Scientist: The target is a histidine kinase from Butyricimonas, possibly just one domain of it: MNGIDLDINILRQNIAFIREEITRITTIKEQLETNPGARSDDSTQILKTYGEILSNLRFLLRHEYDAELI

The starting design is a 92-residue minibinder: MKEEEEEEEEEEEEEELERIARLLAKLRRVARKALAELRELKKLLLRRSGGNNGIEIRRLEELESRIRGRLEKFARQYERLEERLERARRRQ

Structure prediction before any mutation:
Amino acid sequence: MNGIDLDINILRQNIAFIREEITRITTIKEQLETNPGARSDDSTQILKTYGEILSNLRFLLRHEYDAELI
Amino acid sequence: MKEEEEEEEEEEEEEELERIARLLAKLRRVARKALAELRELKKLLLRRSGGNNGIEIRRLEELESRIRGRLEKFARQYERLEERLERARRRQ
């Protein structure tokens, strides 16, 4: 087994980490959306920020890692 | 003949290493951006009046900790890849 196979496995581990973080952040955002206080101005900004984080992480996985590792 | 096959394999390995390094660098940038956004979000929660934010702050700190720990791992992985690329380039 050469060093390239090891590096690819490292990238796969990093992809799995990012997918786990997307799941965790999605769960937090959904819980905030169903909370009775979700209509406040502060909650709106919090939800928007979580959405931006998710958008960036999902975009990365679609364009950079899934296309090259699958 | 064998020398040509070995040179082609080394060039293909160098190209693959460069691609892997670029992917790792992009992952590092996105993770750094996420960490910065989480820190700004924590500041918003700390300034919010009238709310009990302790659980939300702990969730953010847990996310922060996981992402920061992974960024440290990325830095070590990137250093190892750069060393391998440097060695491969010297063979030329």
């Amino acid at each position: 087994m050469n060093g390239i196979d090891l590096d690819i496995n490292i990238l796969r581990q990093n992809i799995a980490f990012i997918r786990e973080e997307i799941t965790r952040i999605t769960t937090i955002k959904e819980q905030l959306e169903t909370n009775p206080g979700a209509r406040s101005d502060d909650s709106t900004q919090i939800l928007k920020t979580y959405g931006e984080i998710l958008s960036n992480l999902r975009f990365l996985l679609r364009h950079e890692y899934d296309a090259e590792l699958i | 003949m064998k020398e040509e096959e070995e040179e082609e394999e080394e060039e293909e390995e160098e190209e693959e290493l460069e691609r892997i390094a670029r992917l790792l660098a992009k992952l590092r940038r996105v993770a750094r951006k996420a960490l910065a956004e989480l820190r700004e979000l924590k500041k918003l929660l700390l300034r919010r009046s009238g709310g009990n934010n302790g659980i939300e702050i702990r969730r953010l700190e847990e996310l922060e900790s996981r992402i920061r720990g992974r960024l440290e791992k990325f830095a070590r992985q990137y250093e190892r890849l750069e060393e391998r690329l440097e060695r491969a380039r010297r063979r030329q």

Where do they meet?

Colleague: Two binder helices lie against a mostly helical site. Helix 1 runs from target I4 past L60 and I53 to I46, and helix 2 returns along target I28, F17, N14 and D7. All structures and binding outcomes here are computed predictions, not measurements.

Scientist: In the opening round, which way does the binder substitution R70S shift affinity?

Colleague: Downward; predicted affinity drops. R70, on helix 2, hydrogen-bonds to target N14 and rests against F17. Serine is probably too short to do either, though the variant cannot be placed reliably enough to tell. The start remains the working design.

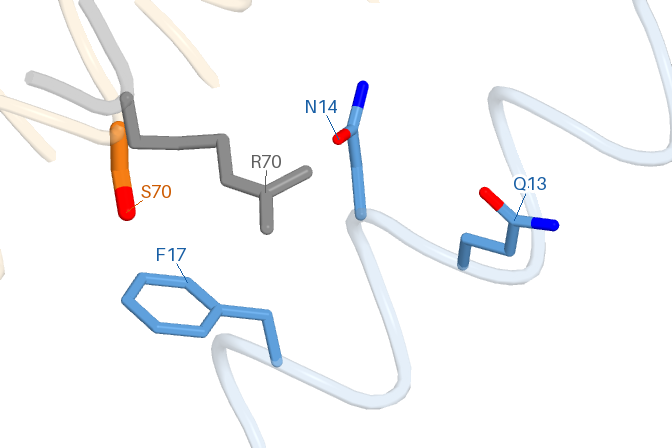
R70S, with the old side chain gray, the new one orange, and target Q13, N14 and F17 blue. In every panel, a dashed line is a polar contact in that particular model; only those that persist from model to model count as bonds in the text.

Scientist: Does the K26Y variant bind less well than the working design?

Colleague: Yes, less well, as modelled. K26, on helix 1, forms a salt bridge with target E64, which neutral tyrosine cannot keep. That may be the cost, but the variant's position on the target is uncertain. Lysine stays.

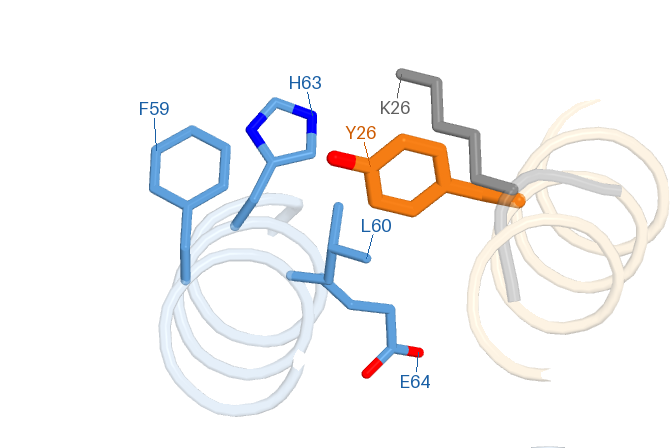
K26Y with target F59, L60, H63 and E64.

Scientist: Is it true that E16I binds more poorly?

Colleague: No, it is predicted to bind far more strongly, and it joins the working design. Both side chains reach from helix 1 to target I4. I infer that this hydrophobic partner prefers an uncharged, branched neighbor to a carboxylate, which is costly to shield from water.

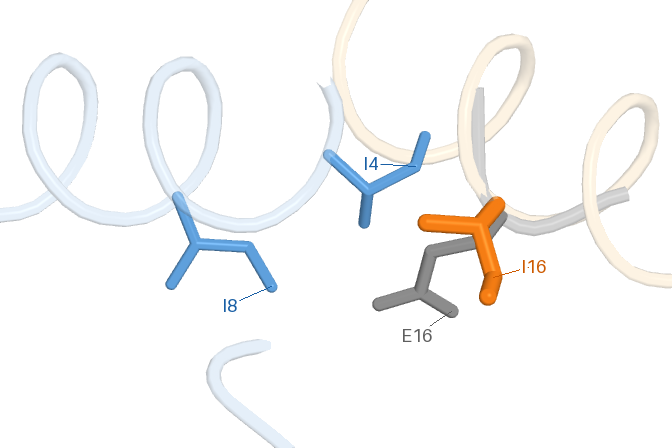
E16I with target I4 and I8.

Scientist: Predict how L81Q moves affinity.

Colleague: Sharply downward, in the prediction. L81, on helix 2, lies against target D7, whereas glutamine hardly reaches it. Losing that fit may outweigh a new hydrogen bond from binder R19 to the backbone of target E68. Leucine is kept.

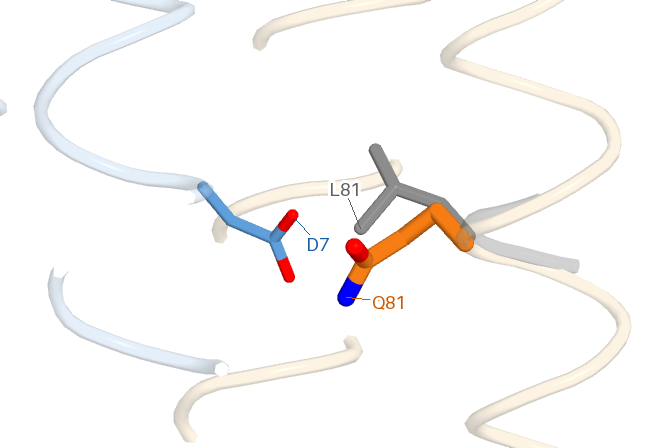
L81Q with target D7.

Scientist: Does E13Y bind less well than the working design?

Colleague: Yes, predicted binding is far weaker, so E13 stays. Both residues touch target I4 from helix 1, and the variant even adds packing of binder I20 on target L11 and binder L63 on target R24. The contacts don't explain this loss.

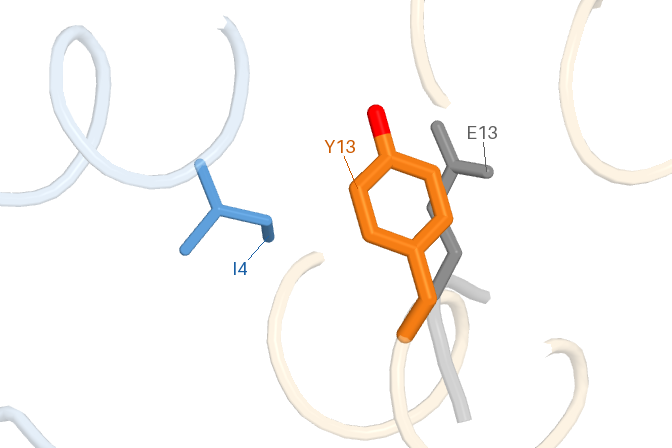
E13Y with target I4.

Scientist: Would you say L44I binds more poorly?

Colleague: No, it is expected to bind more strongly, and it is carried forward. L44, late in helix 1, contacts target Q45 and I46, while isoleucine only grazes Q45. With less contact after the change, the source of the gain is unclear.

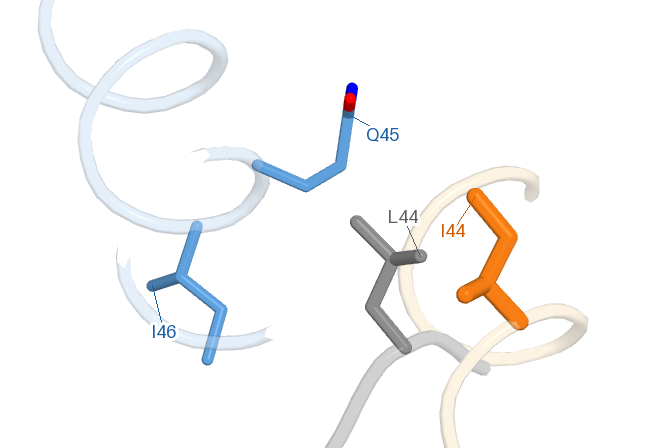
L44I with target Q45 and I46.

Scientist: In which direction does F74Y shift affinity?

Colleague: Downward; computed affinity falls a long way. F74, on helix 2, sits against target N14 and F17, and tyrosine keeps only N14. Perhaps the added hydroxyl is hard to accommodate and draws the ring away from its aromatic partner. Phenylalanine remains.

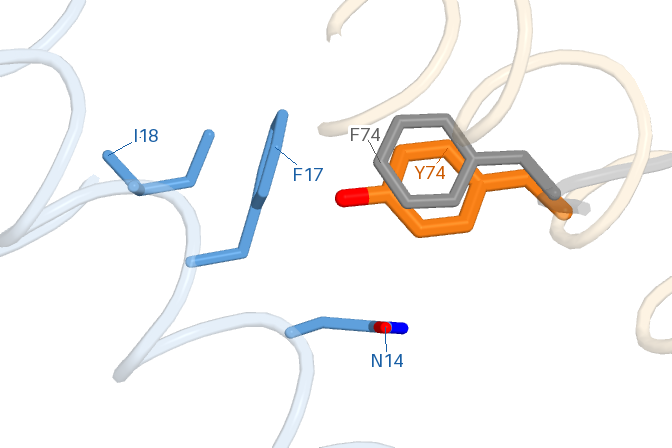
F74Y with target N14, F17 and I18.

Scientist: Does the R19E variant bind less well?

Colleague: Yes, far less well by prediction. R19, on helix 1, makes a salt bridge with E68 of the target. Glutamate loses it and merely brushes target L69. Reversing the charge probably turns attraction to this acidic stretch into repulsion, so arginine is retained.

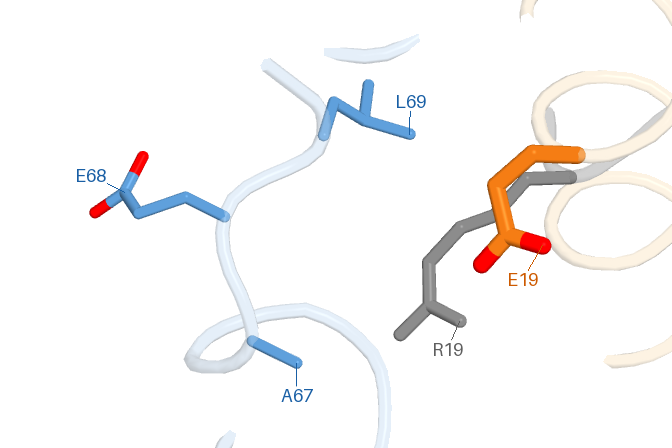
R19E with target A67, E68 and L69.

Scientist: Is it true that the pair E13D/L81W binds more poorly?

Colleague: Yes, modelled binding is much weaker, and neither is adopted. The shorter aspartate on helix 1 nearly loses target I4, while tryptophan on helix 2 touches target D7 as leucine does. Lost reach or excess bulk could be responsible; this round cannot separate them.

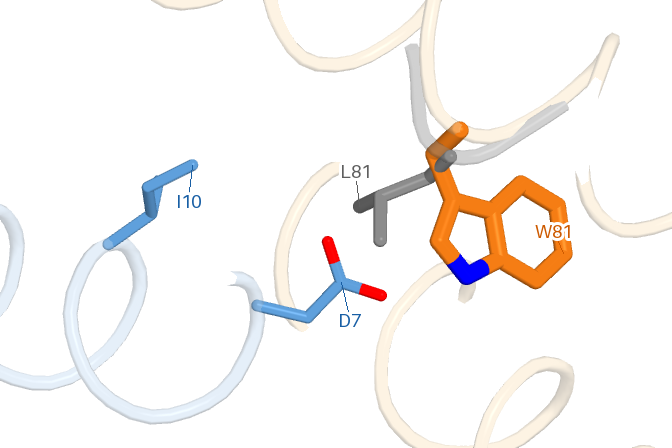
L81W with target D7 and I10.

Scientist: Which way does E56Q move affinity?

Colleague: Neither way; predicted affinity is about unchanged. On helix 2, glutamate skims target I46, whereas glutamine settles against target L32. Binder K26 also gains a hydrogen bond to the backbone of target E64. These additions apparently count for little, and E56 stays.

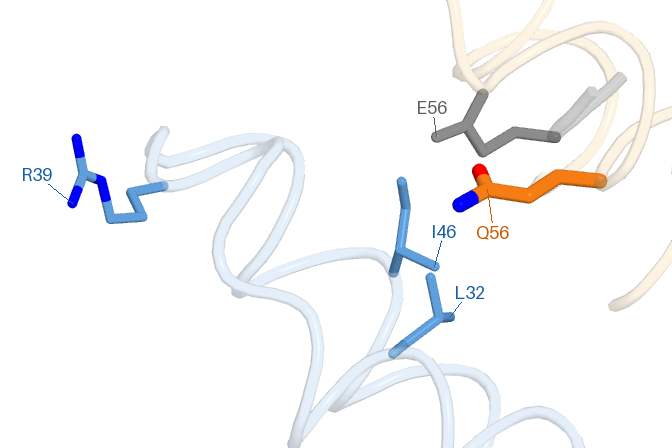
E56Q with target L32, R39 and I46.

Scientist: Does K26Y/E37Y bind less well than the working design?

Colleague: Yes, far less well in the model. Both sit on helix 1. Y26 keeps lysine's contact with target E64 and adds packing and a backbone hydrogen bond at target L60. Y37 keeps target I53, removes a like-charge pairing with target E52, and hydrogen-bonds to target N56.

However, binder L27 loses target L60, binder V30 loses target N56, and binder R48 loses a salt bridge to target D42. The large rings may displace their neighbors. K26Y already fares worse alone, so E37Y's share is unclear. Neither is kept.

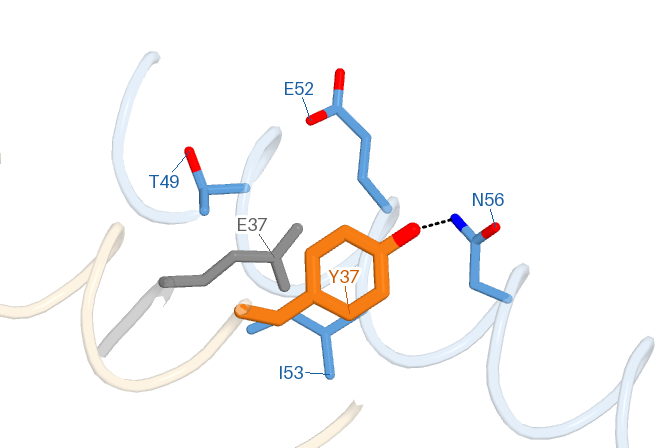
E37Y with target T49, E52, I53 and N56.

Scientist: In your opinion, does L23M/L27I bind more poorly?

Colleague: No, predicted binding is stronger, and both helix 1 substitutions enter the working design. Position 23 keeps target L11 and trades E64 for Y65. Position 27 keeps target N14 and I18 and trades F17 and L60 for I15. Binder L24 now reaches target L11, and binder K26 hydrogen-bonds to the backbone of target E64. Flexible methionine and branched isoleucine may fit this largely hydrophobic patch better, but neither can be credited alone.

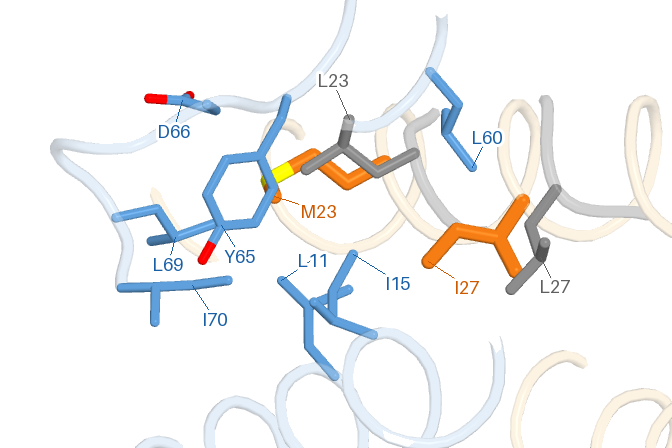
L23M/L27I with target residues including L11, I15, L60 and Y65.

Scientist: Predict the direction for L45W.

Colleague: Neither up nor down; computed affinity is similar. Leucine and tryptophan both lean on target I46 from the end of helix 1. The larger ring finds no new partner, which may be why it adds nothing. L45 stays.

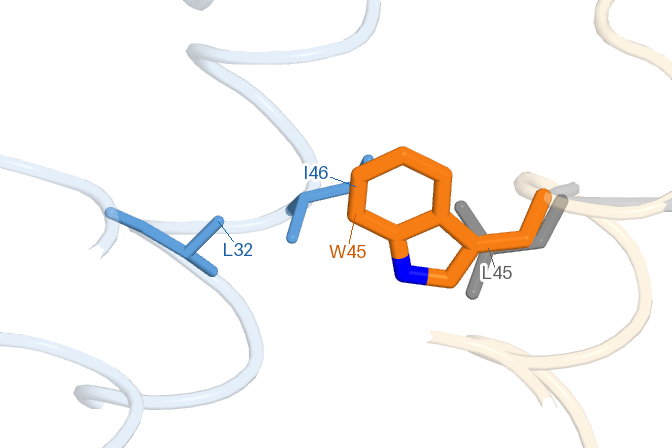
L45W with target L32 and I46.

Scientist: Does the I16T variant bind less well?

Colleague: No, about as well, by prediction. Threonine still touches target I4, while contacts elsewhere come and go: binder L41, for example, swaps target Y50 for Q45. Threonine is smaller and more polar than isoleucine, so the earlier gain probably reflects losing the charge or branching near the backbone more than hydrophobic bulk. I16 remains.

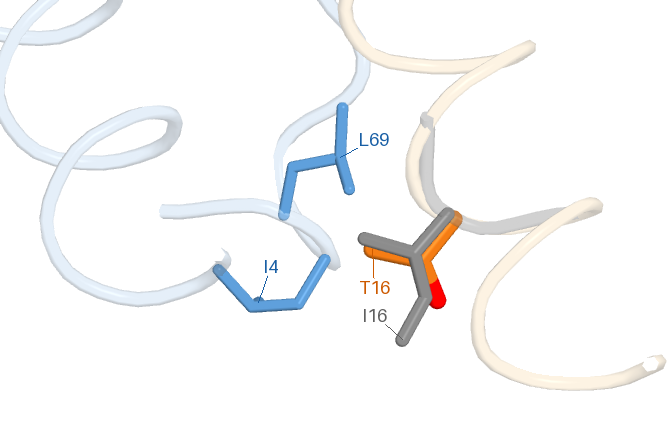
I16T with target I4 and L69.

Scientist: Is it true that E37Q binds more poorly?

Colleague: No, expected binding is comparable. Glutamine keeps the contact with target I53 and removes the negative charge near target E52. Binder I27 gains target L60, while binder K26 loses its hydrogen bond to target E64. Either the repulsion is minor or the changes offset each other. E37 is retained.

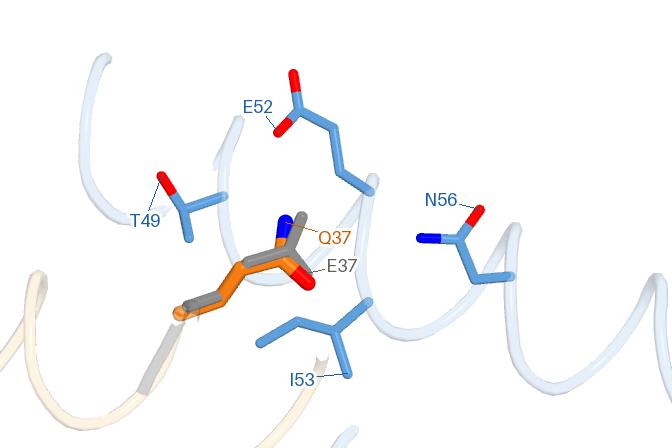
E37Q with target T49, E52, I53 and N56.

Scientist: Which way does L38E shift affinity?

Colleague: Downward; predicted affinity drops steeply. L38, on helix 1, rests against target I53, whereas glutamate makes only glancing contact with I53 and I25 of the target. Other contacts rearrange, with binder K26 gaining a salt bridge to target E64 and binder R19 losing one to target D66. A charge is probably poorly tolerated between those isoleucines, so leucine stays.

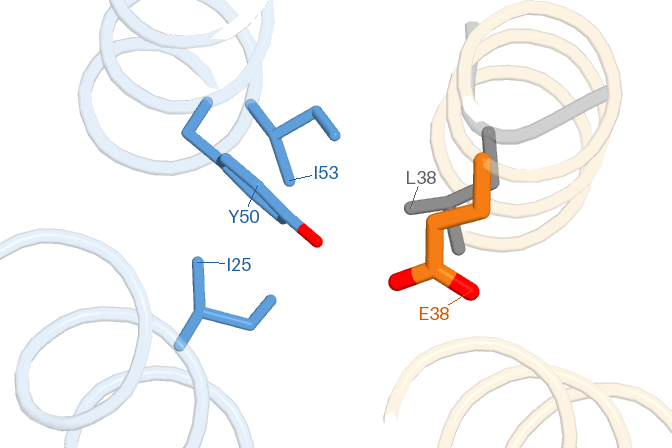
L38E with target I25, Y50 and I53.

Scientist: Which design comes out best overall?

Colleague: The one carrying E16I/L23M/L27I/L44I. It is predicted to bind far better than the start, with a confidently modelled interface: MKEEEEEEEEEEEEEILERIARMLAKIRRVARKALAELRELKKILLRRSGGNNGIEIRRLEELESRIRGRLEKFARQYERLEERLERARRRQ

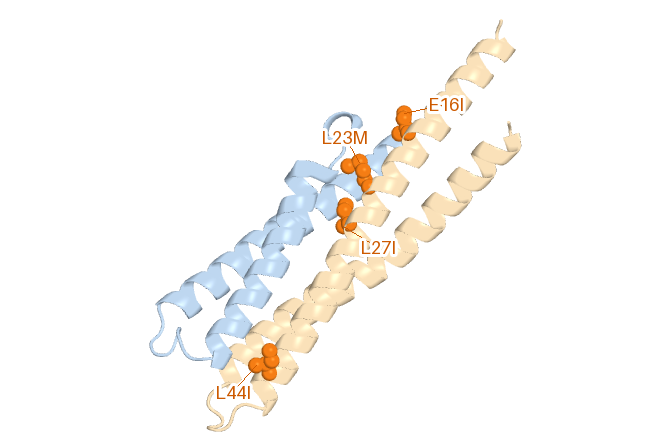
The final complex, with the target pale blue, the binder pale orange and the E16I/L23M/L27I/L44I side chains as orange spheres.

Scientist: So what does this target want from a binder?

Colleague: The predictions favor a largely hydrophobic face on helix 1. Binder position 16 suits an uncharged, branched residue, isoleucine or threonine, beside target I4. Binder M23 and I27 together cover target L11, I15, I18 and Y65, and binder L38 meets target I53. Isoleucine is preferred to leucine at binder position 44, and glutamate to tyrosine at 13, without clear structural reasons.

They also favor positive charge facing the target's acidic E64, D66 and E68, where binder R19 and K26 sit. On helix 2, they favor keeping binder R70 and F74 near target F17 and N14. Binder L81 is also worth keeping, although it is not a clear contact in the final complex.

The changes to avoid in the binder are glutamate at 19 or 38, tyrosine at 13, 26 or 74, serine at 70 and glutamine at 81. More bulk at 45 and neutralizing 37 or 56 bring no predicted benefit. Fit and well-placed charge appear to matter more here than simply adding contacts.